# Mutating a minibinder against a Polynucleobacter cupin protein

The target is a cupin domain-containing protein from Polynucleobacter.

Target sequence: MPIDRTTFETLLKEEGFPEPVLVECEAGGLGPHCHDFEPMALVLDGEIAIQINGKTTIYRSGDVFHLEPNQLHSERYGVEGVRYLASRKRLKRLD

Starting binder sequence: NPASLASAAYMLRQIPRMKEQLQASRRRARRRHSDLDAVYLRFDQFHHKLLQADFKVGELIAAGNYAEAEARFQRFTAEFDRFLAEQ

Computed backbone of the complex, before any changes:
Amino acid sequence: MPIDRTTFETLLKEEGFPEPVLVECEAGGLGPHCHDFEPMALVLDGEIAIQINGKTTIYRSGDVFHLEPNQLHSERYGVEGVRYLASRKRLKRLD
Amino acid sequence: NPASLASAAYMLRQIPRMKEQLQASRRRARRRHSDLDAVYLRFDQFHHKLLQADFKVGELIAAGNYAEAEARFQRFTAEFDRFLAEQ
């Protein structure tokens, strides 16, 4: 079910996630990587495909994606790129 | 073209150096800044940009599009330098 921005921001507050920031990506991607924060994001427009353990999930406008901290994944953006609102919850120091 | 391949090799070698520079600059900013969340956010955002630049330049080099790879690398290098100077 598509989620609007207001509903997403309410969910973030309820789950203890900080205020989101806008991320804009052109067509392309990121190779395999991880990070020590827990991201939760709402896709505004475009498309992002996220691959985890060989499984790919495609997210489009109104879809929310959520990764665990330190989850190995790769990303691919659609031909029009992707814009999403991302919140990054911290568990540990970045170093 | 041997000159183009040499330039491509140089560009790919610079990405790890830039990652090291970013980490060093983040460590320095942390020592100077009382609000560590703001420091982490700025550097996470730029690290994301660095990974994207690495992916795009590598993709262009693999496709043999050395002119665009170099143009992208030059634009990112300028942005990287500005970011570090602002920290």

All structures and binding effects described here are predicted by computation, not measured at the bench.

## 1. Tyr40 to Phe and Leu51 to Gln

Mutating the binder's Tyr40 to Phe and Leu51 to Gln, both on helix 2, gives a variant that ranks worse than the starting design, which remains the baseline. Phe40 rests against target Arg90 just as the tyrosine does. Position 51 changes more: leucine packs against target Leu30 and His33, whereas glutamine only grazes Leu30. Binder Lys19 also pairs with target Asp36, but comes close to the like charge of target Arg90. A polar amide in place of hydrophobic packing is a likely cost, though neither mutation is tested alone.

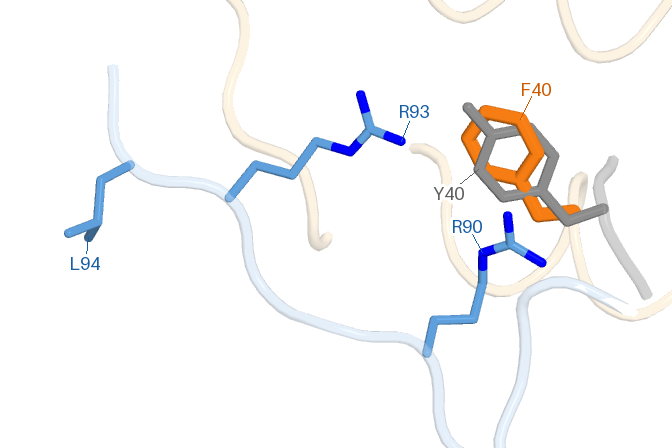
Tyr40 to Phe, with the old side chain in gray, the new one in orange, and target Arg90, Arg93 and Leu94 in blue. In every panel, a dashed line is a polar contact in that particular model; the text goes by what most predictions agree on, which may be fewer bonds.

## 2. Phe55 to Tyr

With Phe55 to Tyr on helix 2, computed binding goes down, and the baseline keeps Phe. Either ring lies across target Gly28, Gly29, Leu30 and Arg76, and the tyrosine even adds a hydrogen bond to Arg76. The contacts therefore do not explain the drop. Perhaps stripping water from the hydroxyl costs more than the new bond returns.

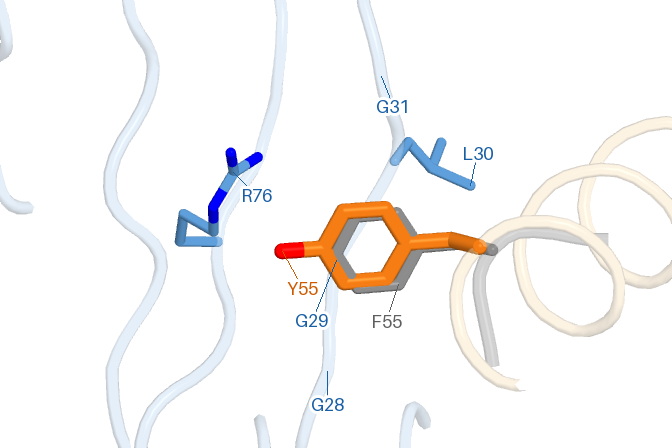
Phe55 to Tyr beside target Gly28, Gly29, Leu30 and Arg76.

## 3. Tyr40 to Asn

Tyr40 to Asn ranks better and becomes the baseline. The small amide still sits against target Arg90, so that contact needs no aromatic ring. The only new feature is that binder Arg26 lies near the same arginine, which should be repulsive. A compact polar residue may simply suit this charged patch, but the contacts offer no clear reason for the gain.

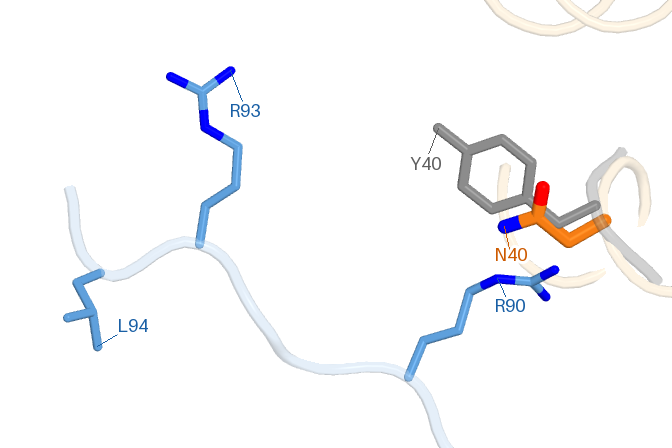
Tyr40 to Asn with target Arg90, Arg93 and Leu94.

## 4. Asp44 to Glu and Phe55 to Gly

Combining Asp44 to Glu with Phe55 to Gly on helix 2 sends computed binding sharply down, and both are dropped. In the baseline, Asp44 fits against target Phe37 and Arg88 and forms a salt bridge with Arg90, while binder Phe55 covers the target's Gly28 to Leu30 loop. The variant cannot be placed reliably on the target, so its contacts are unknown. Lengthening the acid and removing the ring may disturb separate anchors at once.

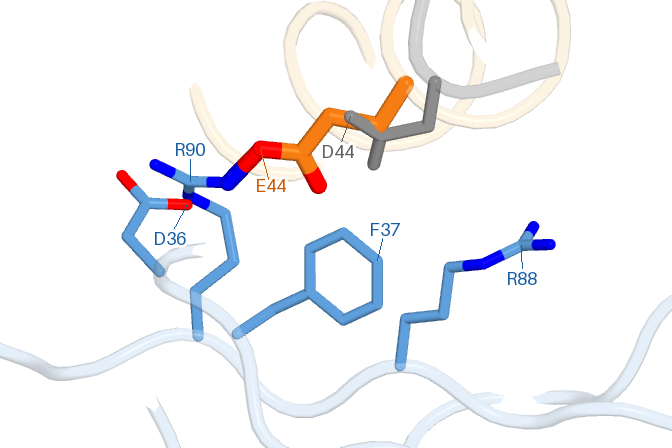
Asp44 to Glu, shown with target Asp36, Phe37, Arg88 and Arg90.

## 5. His48 to Val and Lys56 to Asn

The variant carrying His48 to Val and Lys56 to Asn, again on helix 2, ranks far lower and is set aside. His48 lightly brushes a broad target surface that includes Val23, Leu30, Tyr77 and Tyr84; the shorter valine only just reaches Leu30. At binder position 56, the hydrogen bond to the target backbone moves from Ala27 to Gly29. The whole binder shifts, and its Asn40 and Leu41 leave target Arg90 and Val21. Lost reach at either mutated position could be responsible.

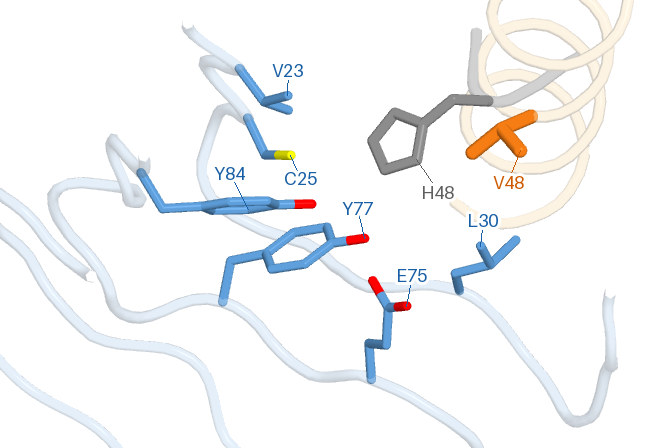
His48 to Val among target Val23, Cys25, Leu30, Glu75, Tyr77 and Tyr84.

## 6. Arg26 to Gln and Lys56 to Thr

Computed binding falls steeply with Arg26 to Gln on helix 1 and Lys56 to Thr, so the baseline stands. Gln26 removes the like charge near target Arg90 and makes no lasting contact. Thr56 leans on target Gly28 and bonds to the backbone of Gly29 instead of Ala27. Farther along the helix, binder Asn40 and Asp44 lose packing. Both short replacements for Lys56 switch backbone partners, which suggests that lysine's length helps keep the helix in register, although each comes with another mutation.

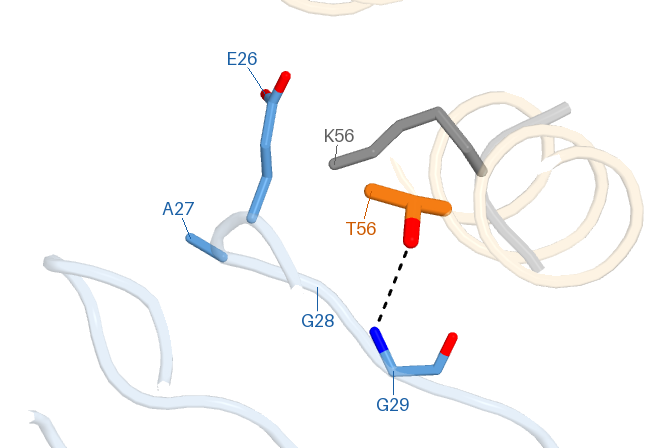
Lys56 to Thr alongside target Glu26, Ala27, Gly28 and Gly29.

## 7. Asp44 to Glu and Leu51 to Thr

Asp44 to Glu, now paired with Leu51 to Thr, ranks far worse and is not kept. No trustworthy bound arrangement emerges to compare with the baseline, where Asp44 pairs with target Arg90 and Leu51 meets target Leu30 and His33. Glu44 is common to this variant and variant 4, so its extra methylene is a suspect. Threonine could also contribute, being shorter than leucine and less comfortable in a helix.

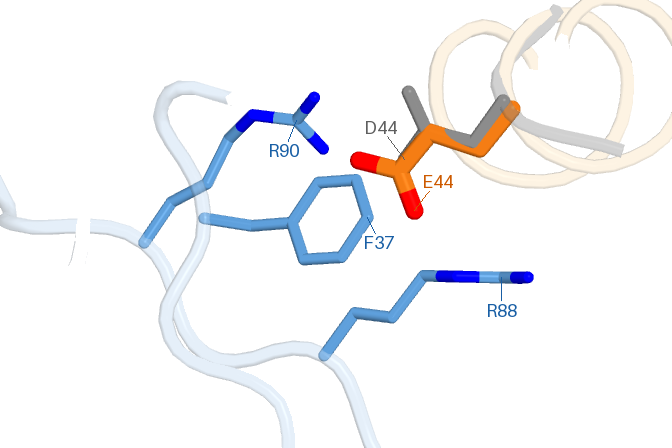
Asp44 to Glu, with the variant superposed on the earlier design's pose, near target Phe37, Arg88 and Arg90.

## 8. Asp44 to Gly

On its own, Asp44 to Gly ranks far below the baseline, and aspartate stays. Glycine has nothing to set against target Phe37 and Arg88 and no charge for Arg90, and the binder's placement becomes uncertain. This single mutation shows how much the prediction depends on position 44, probably through its salt bridge and close fit, though glycine may also loosen the helix.

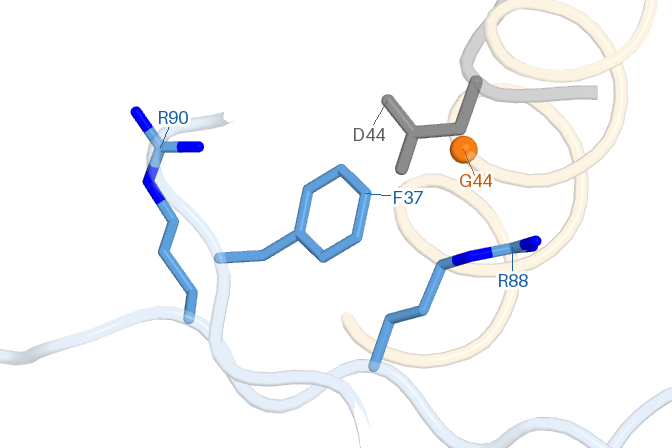
Asp44 to Gly with target Phe37, Arg88 and Arg90.

## 9. Leu41 to Phe and Gln45 to His

Leu41 to Phe and Gln45 to His, a turn apart on helix 2, bring computed binding down a long way, and neither is retained. Phe41 contacts target Val21 as leucine does. Gln45 skims target Val21 and Arg88, and histidine skims just Arg88. Such modest differences do not account for so large a loss, though rigid rings may be hard to accommodate against these strands.

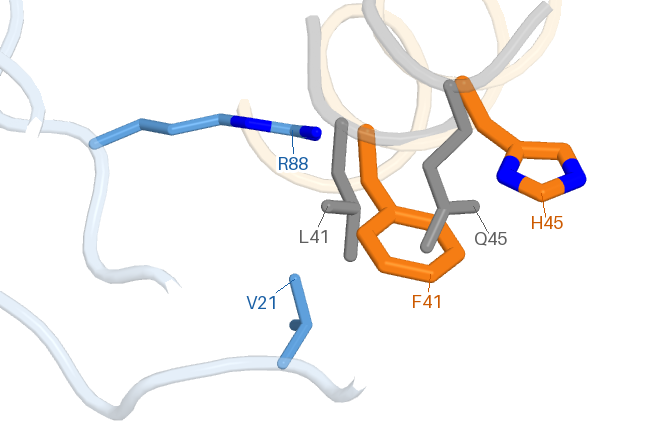
Leu41 to Phe and Gln45 to His opposite target Val21 and Arg88.

## 10. Asp37 to Tyr and His48 to Gln

With Asp37 to Tyr and His48 to Gln on helix 2, the variant ranks higher, and both mutations enter the baseline. Asp37 has no stable partner, whereas tyrosine lies against target Pro18, a familiar pairing of an aromatic ring with proline. Gln48 replaces histidine's glancing contacts with hydrogen bonds to target Tyr84 and Arg88. Binder Leu36 also meets target Asp95, and binder Gln52 packs against and hydrogen bonds to target Tyr77. Either mutation, or both, could supply the gain.

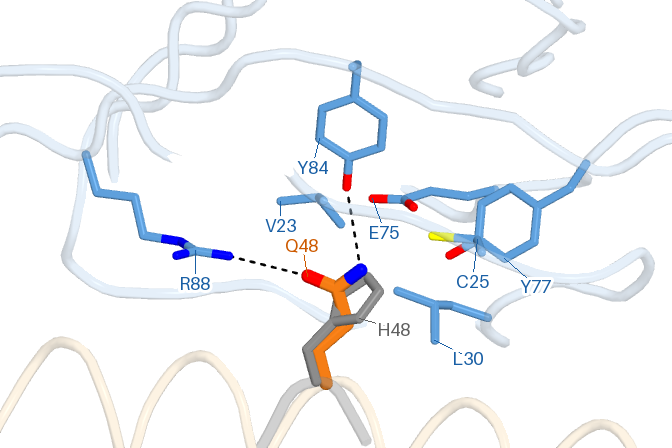
His48 to Gln amid target Val23, Leu30, Tyr77, Tyr84 and Arg88.

## 11. Leu36 to Tyr and Asp44 to Tyr

Mutating Leu36 to Tyr and Asp44 to Tyr on helix 2 leaves the variant ranking much worse, so it is discarded. Tyr36 gives up leucine's contact with target Asp95. Tyr44 still meets target Phe37 and Arg88 and reaches Leu94, but cannot form the salt bridge to Arg90. Binder Gln48 loses its bond to target Arg88 as well. Fresh packing around target Leu91 apparently does not make up for the lost polar interactions.

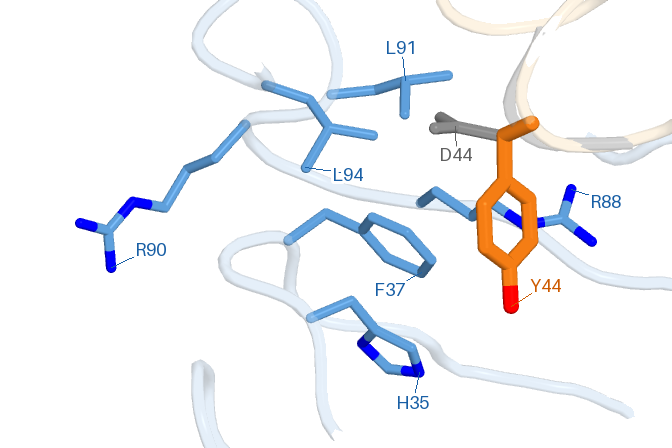
Asp44 to Tyr with target Phe37, Arg88, Arg90, Leu91 and Leu94.

## 12. Asn40 to Glu and Phe55 to Val

Computed binding goes down heavily for Asn40 to Glu with Phe55 to Val, and the baseline is unchanged. Glu40 gains a salt bridge to target Arg90 but lacks the hydrogen bond that Asn40 now makes to target Asp95. Val55 holds on to target Gly29 and Leu30 while losing Gly28 and Arg76. A flat ring probably covers a glycine-rich loop better than a small branched side chain, though the blame cannot be divided here.

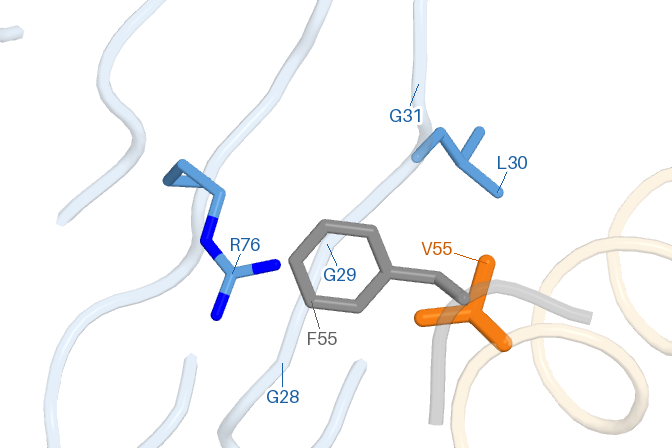
Phe55 to Val beside target Gly28, Gly29, Leu30 and Arg76.

## 13. His47 to Glu and Asp54 to Glu

For His47 to Glu and Asp54 to Glu on helix 2, computed binding goes up, and the pair is carried forward. Neither position has a persistent target contact before or after. What appears is a hydrogen bond from binder Arg30, on helix 1, to the backbone of target Leu94. The benefit is presumably indirect: glutamate favors helices more than either residue it replaces, and the added negative charge may complement the target's arginines.

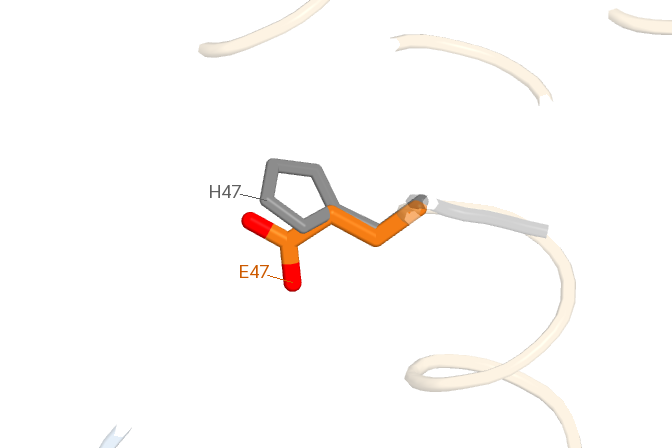
His47 to Glu, with no target residue near enough to be drawn.

## 14. Tyr37 to Asp and Ala78 to Lys

Reverting Tyr37 to Asp while mutating Ala78 to Lys on helix 3 ranks lower, so the baseline holds. Position 78 does not engage the target with either side chain. Asp37 loses the ring's packing against target Pro18 and Asp95, and the hydrogen bonds from binder Arg30 to target Leu94 and binder Asn40 to target Asp95 disappear. That makes position 37 the likelier cause, although an indirect effect of Lys78 remains possible.

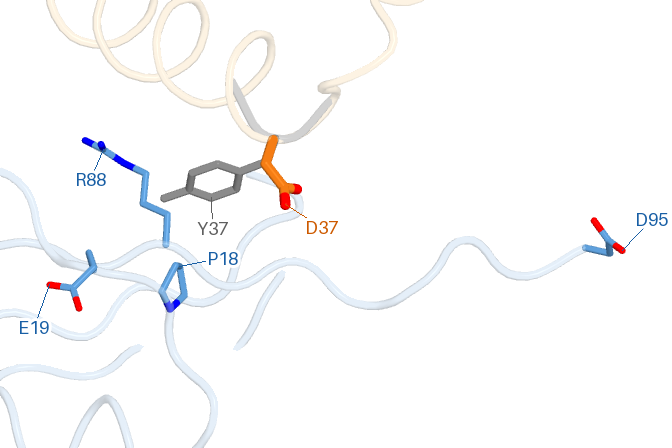
Tyr37 to Asp with target Pro18, Glu19, Arg88 and Asp95.

## 15. Tyr37 to Asp and Gln48 to His

The double reversion, Tyr37 to Asp and Gln48 to His, ranks worse and is not adopted. Position 37 again lets go of target Pro18 and Asp95, and binder Arg30 and Asn40 lose the same bonds. His48 packs against target Val23 and Leu30 in place of bonding to Tyr84 and Arg88, and binder Gln52 loses its bond to target Tyr77. The losses shared with variant 14 suggest that Tyr37 helps hold the target's C-terminal end against the binder.

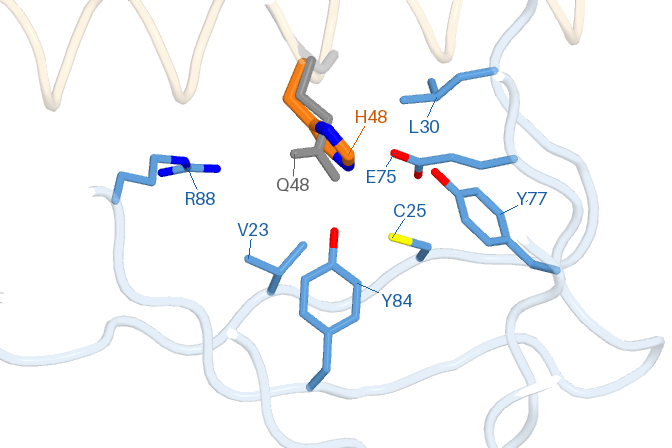
Gln48 to His among target Val23, Leu30, Tyr77, Tyr84 and Arg88.

## 16. Asp44 to Arg and Lys56 to Arg

Asp44 to Arg together with Lys56 to Arg ranks far lower, and neither joins the baseline. Arg44 finds a salt bridge with target Asp36 but puts a positive charge beside target Arg90, the aspartate's former partner. Arg56 preserves the backbone bond to target Ala27. The binder moves, and its Tyr37 and Arg30 part from target Pro18 and Leu94. Given the other results at position 44, charge reversal is the more plausible culprit.

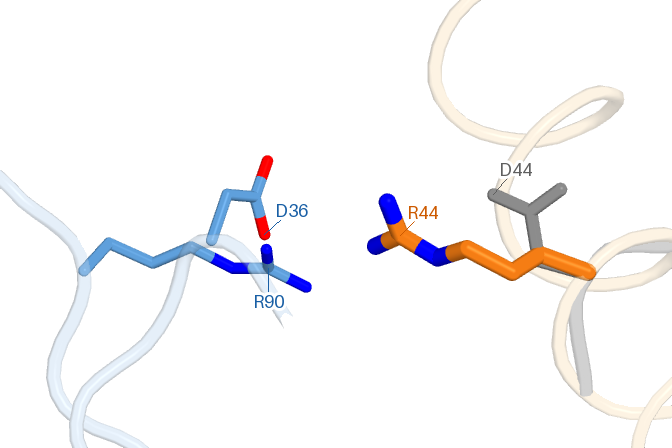
Asp44 to Arg, with the old binder superposed on the new pose, near target Asp36 and Arg90.

## 17. Arg30 to Leu and Arg72 to Lys

Computed binding drops with Arg30 to Leu on helix 1 and Arg72 to Lys on helix 3, so both arginines stay. Leucine's side chain cannot donate the hydrogen bond to the backbone of target Leu94. Lys72 keeps the charge yet fails to sustain the salt bridge with target Glu26, possibly because it reaches less far. Binder Asn40 also loses its bond to target Asp95. Either mutation could explain the decline.

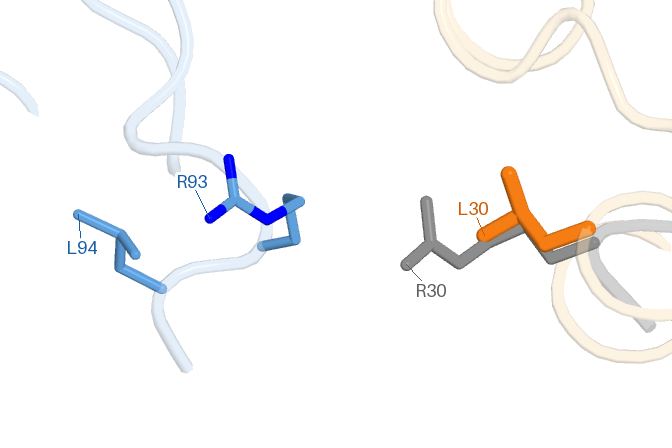
Arg30 to Leu next to target Arg93 and Leu94.

## 18. Gln48 to Met

Gln48 to Met ranks about level with the baseline, which keeps glutamine. Methionine trades the hydrogen bonds to target Tyr84 and Arg88 for packing against target Val23. Those bonds thus seem replaceable, with hydrophobic contact serving about as well on this mixed surface.

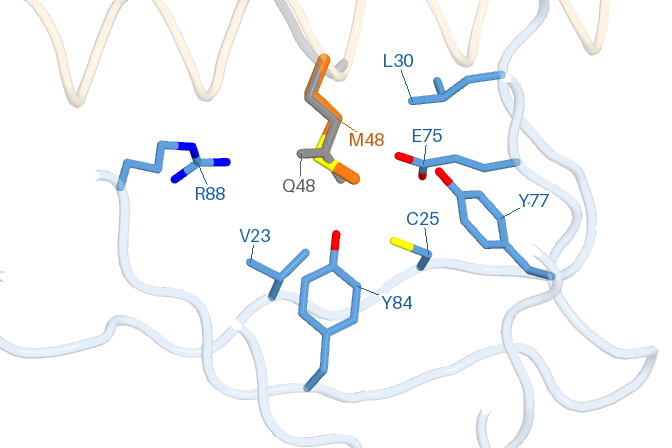
Gln48 to Met with target Val23, Leu30, Tyr77, Tyr84 and Arg88.

## The final design and what the target wants

The best design is variant 13, which ranks far better than the start and has a confidently predicted interface. It carries Asp37 to Tyr, Tyr40 to Asn, His47 to Glu, His48 to Gln and Asp54 to Glu.

Final binder sequence: NPASLASAAYMLRQIPRMKEQLQASRRRARRRHSDLYAVNLRFDQFEQKLLQAEFKVGELIAAGNYAEAEARFQRFTAEFDRFLAEQ

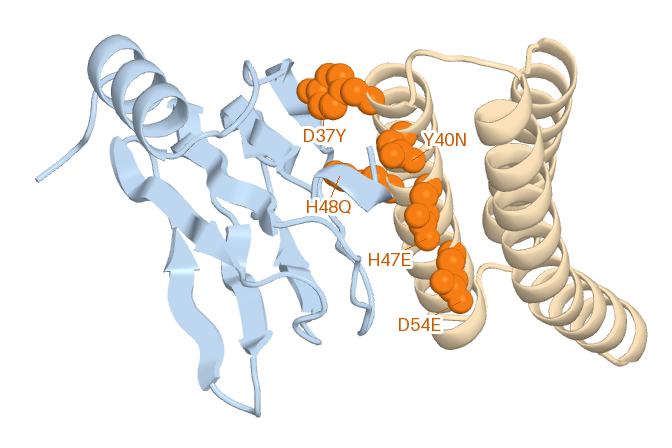
The whole final complex, with the target in pale blue, the binder in pale orange and the side chains that differ from the start as orange spheres.

The predictions favor an interface carried by the binder's helix 2. The clearest preference is a short acid at position 44, fitted against target Phe37 and Arg88 and paired with Arg90. At binder position 55 they favor phenylalanine over the target's glycine-rich loop, and at 40 a small amide in preference to tyrosine. Position 48 accepts either glutamine's hydrogen bonds or methionine's packing.

Paired mutations give less certain support for an aromatic ring at binder position 37, leucines at 41 and 51, and glutamates at 47 and 54, away from direct contact. They also point to long basic side chains: binder Arg30, Lys56 and Arg72 reach target Leu94, Ala27 and Glu26, respectively.

The predictions argue against replacing binder Asp44 or adding a hydroxyl to Phe55 and, more tentatively, against shrinking positions 55 and 56 or placing rings at both 41 and 45. They do not reliably reward an extra hydrogen bond or salt bridge, especially when existing anchors are lost along the way.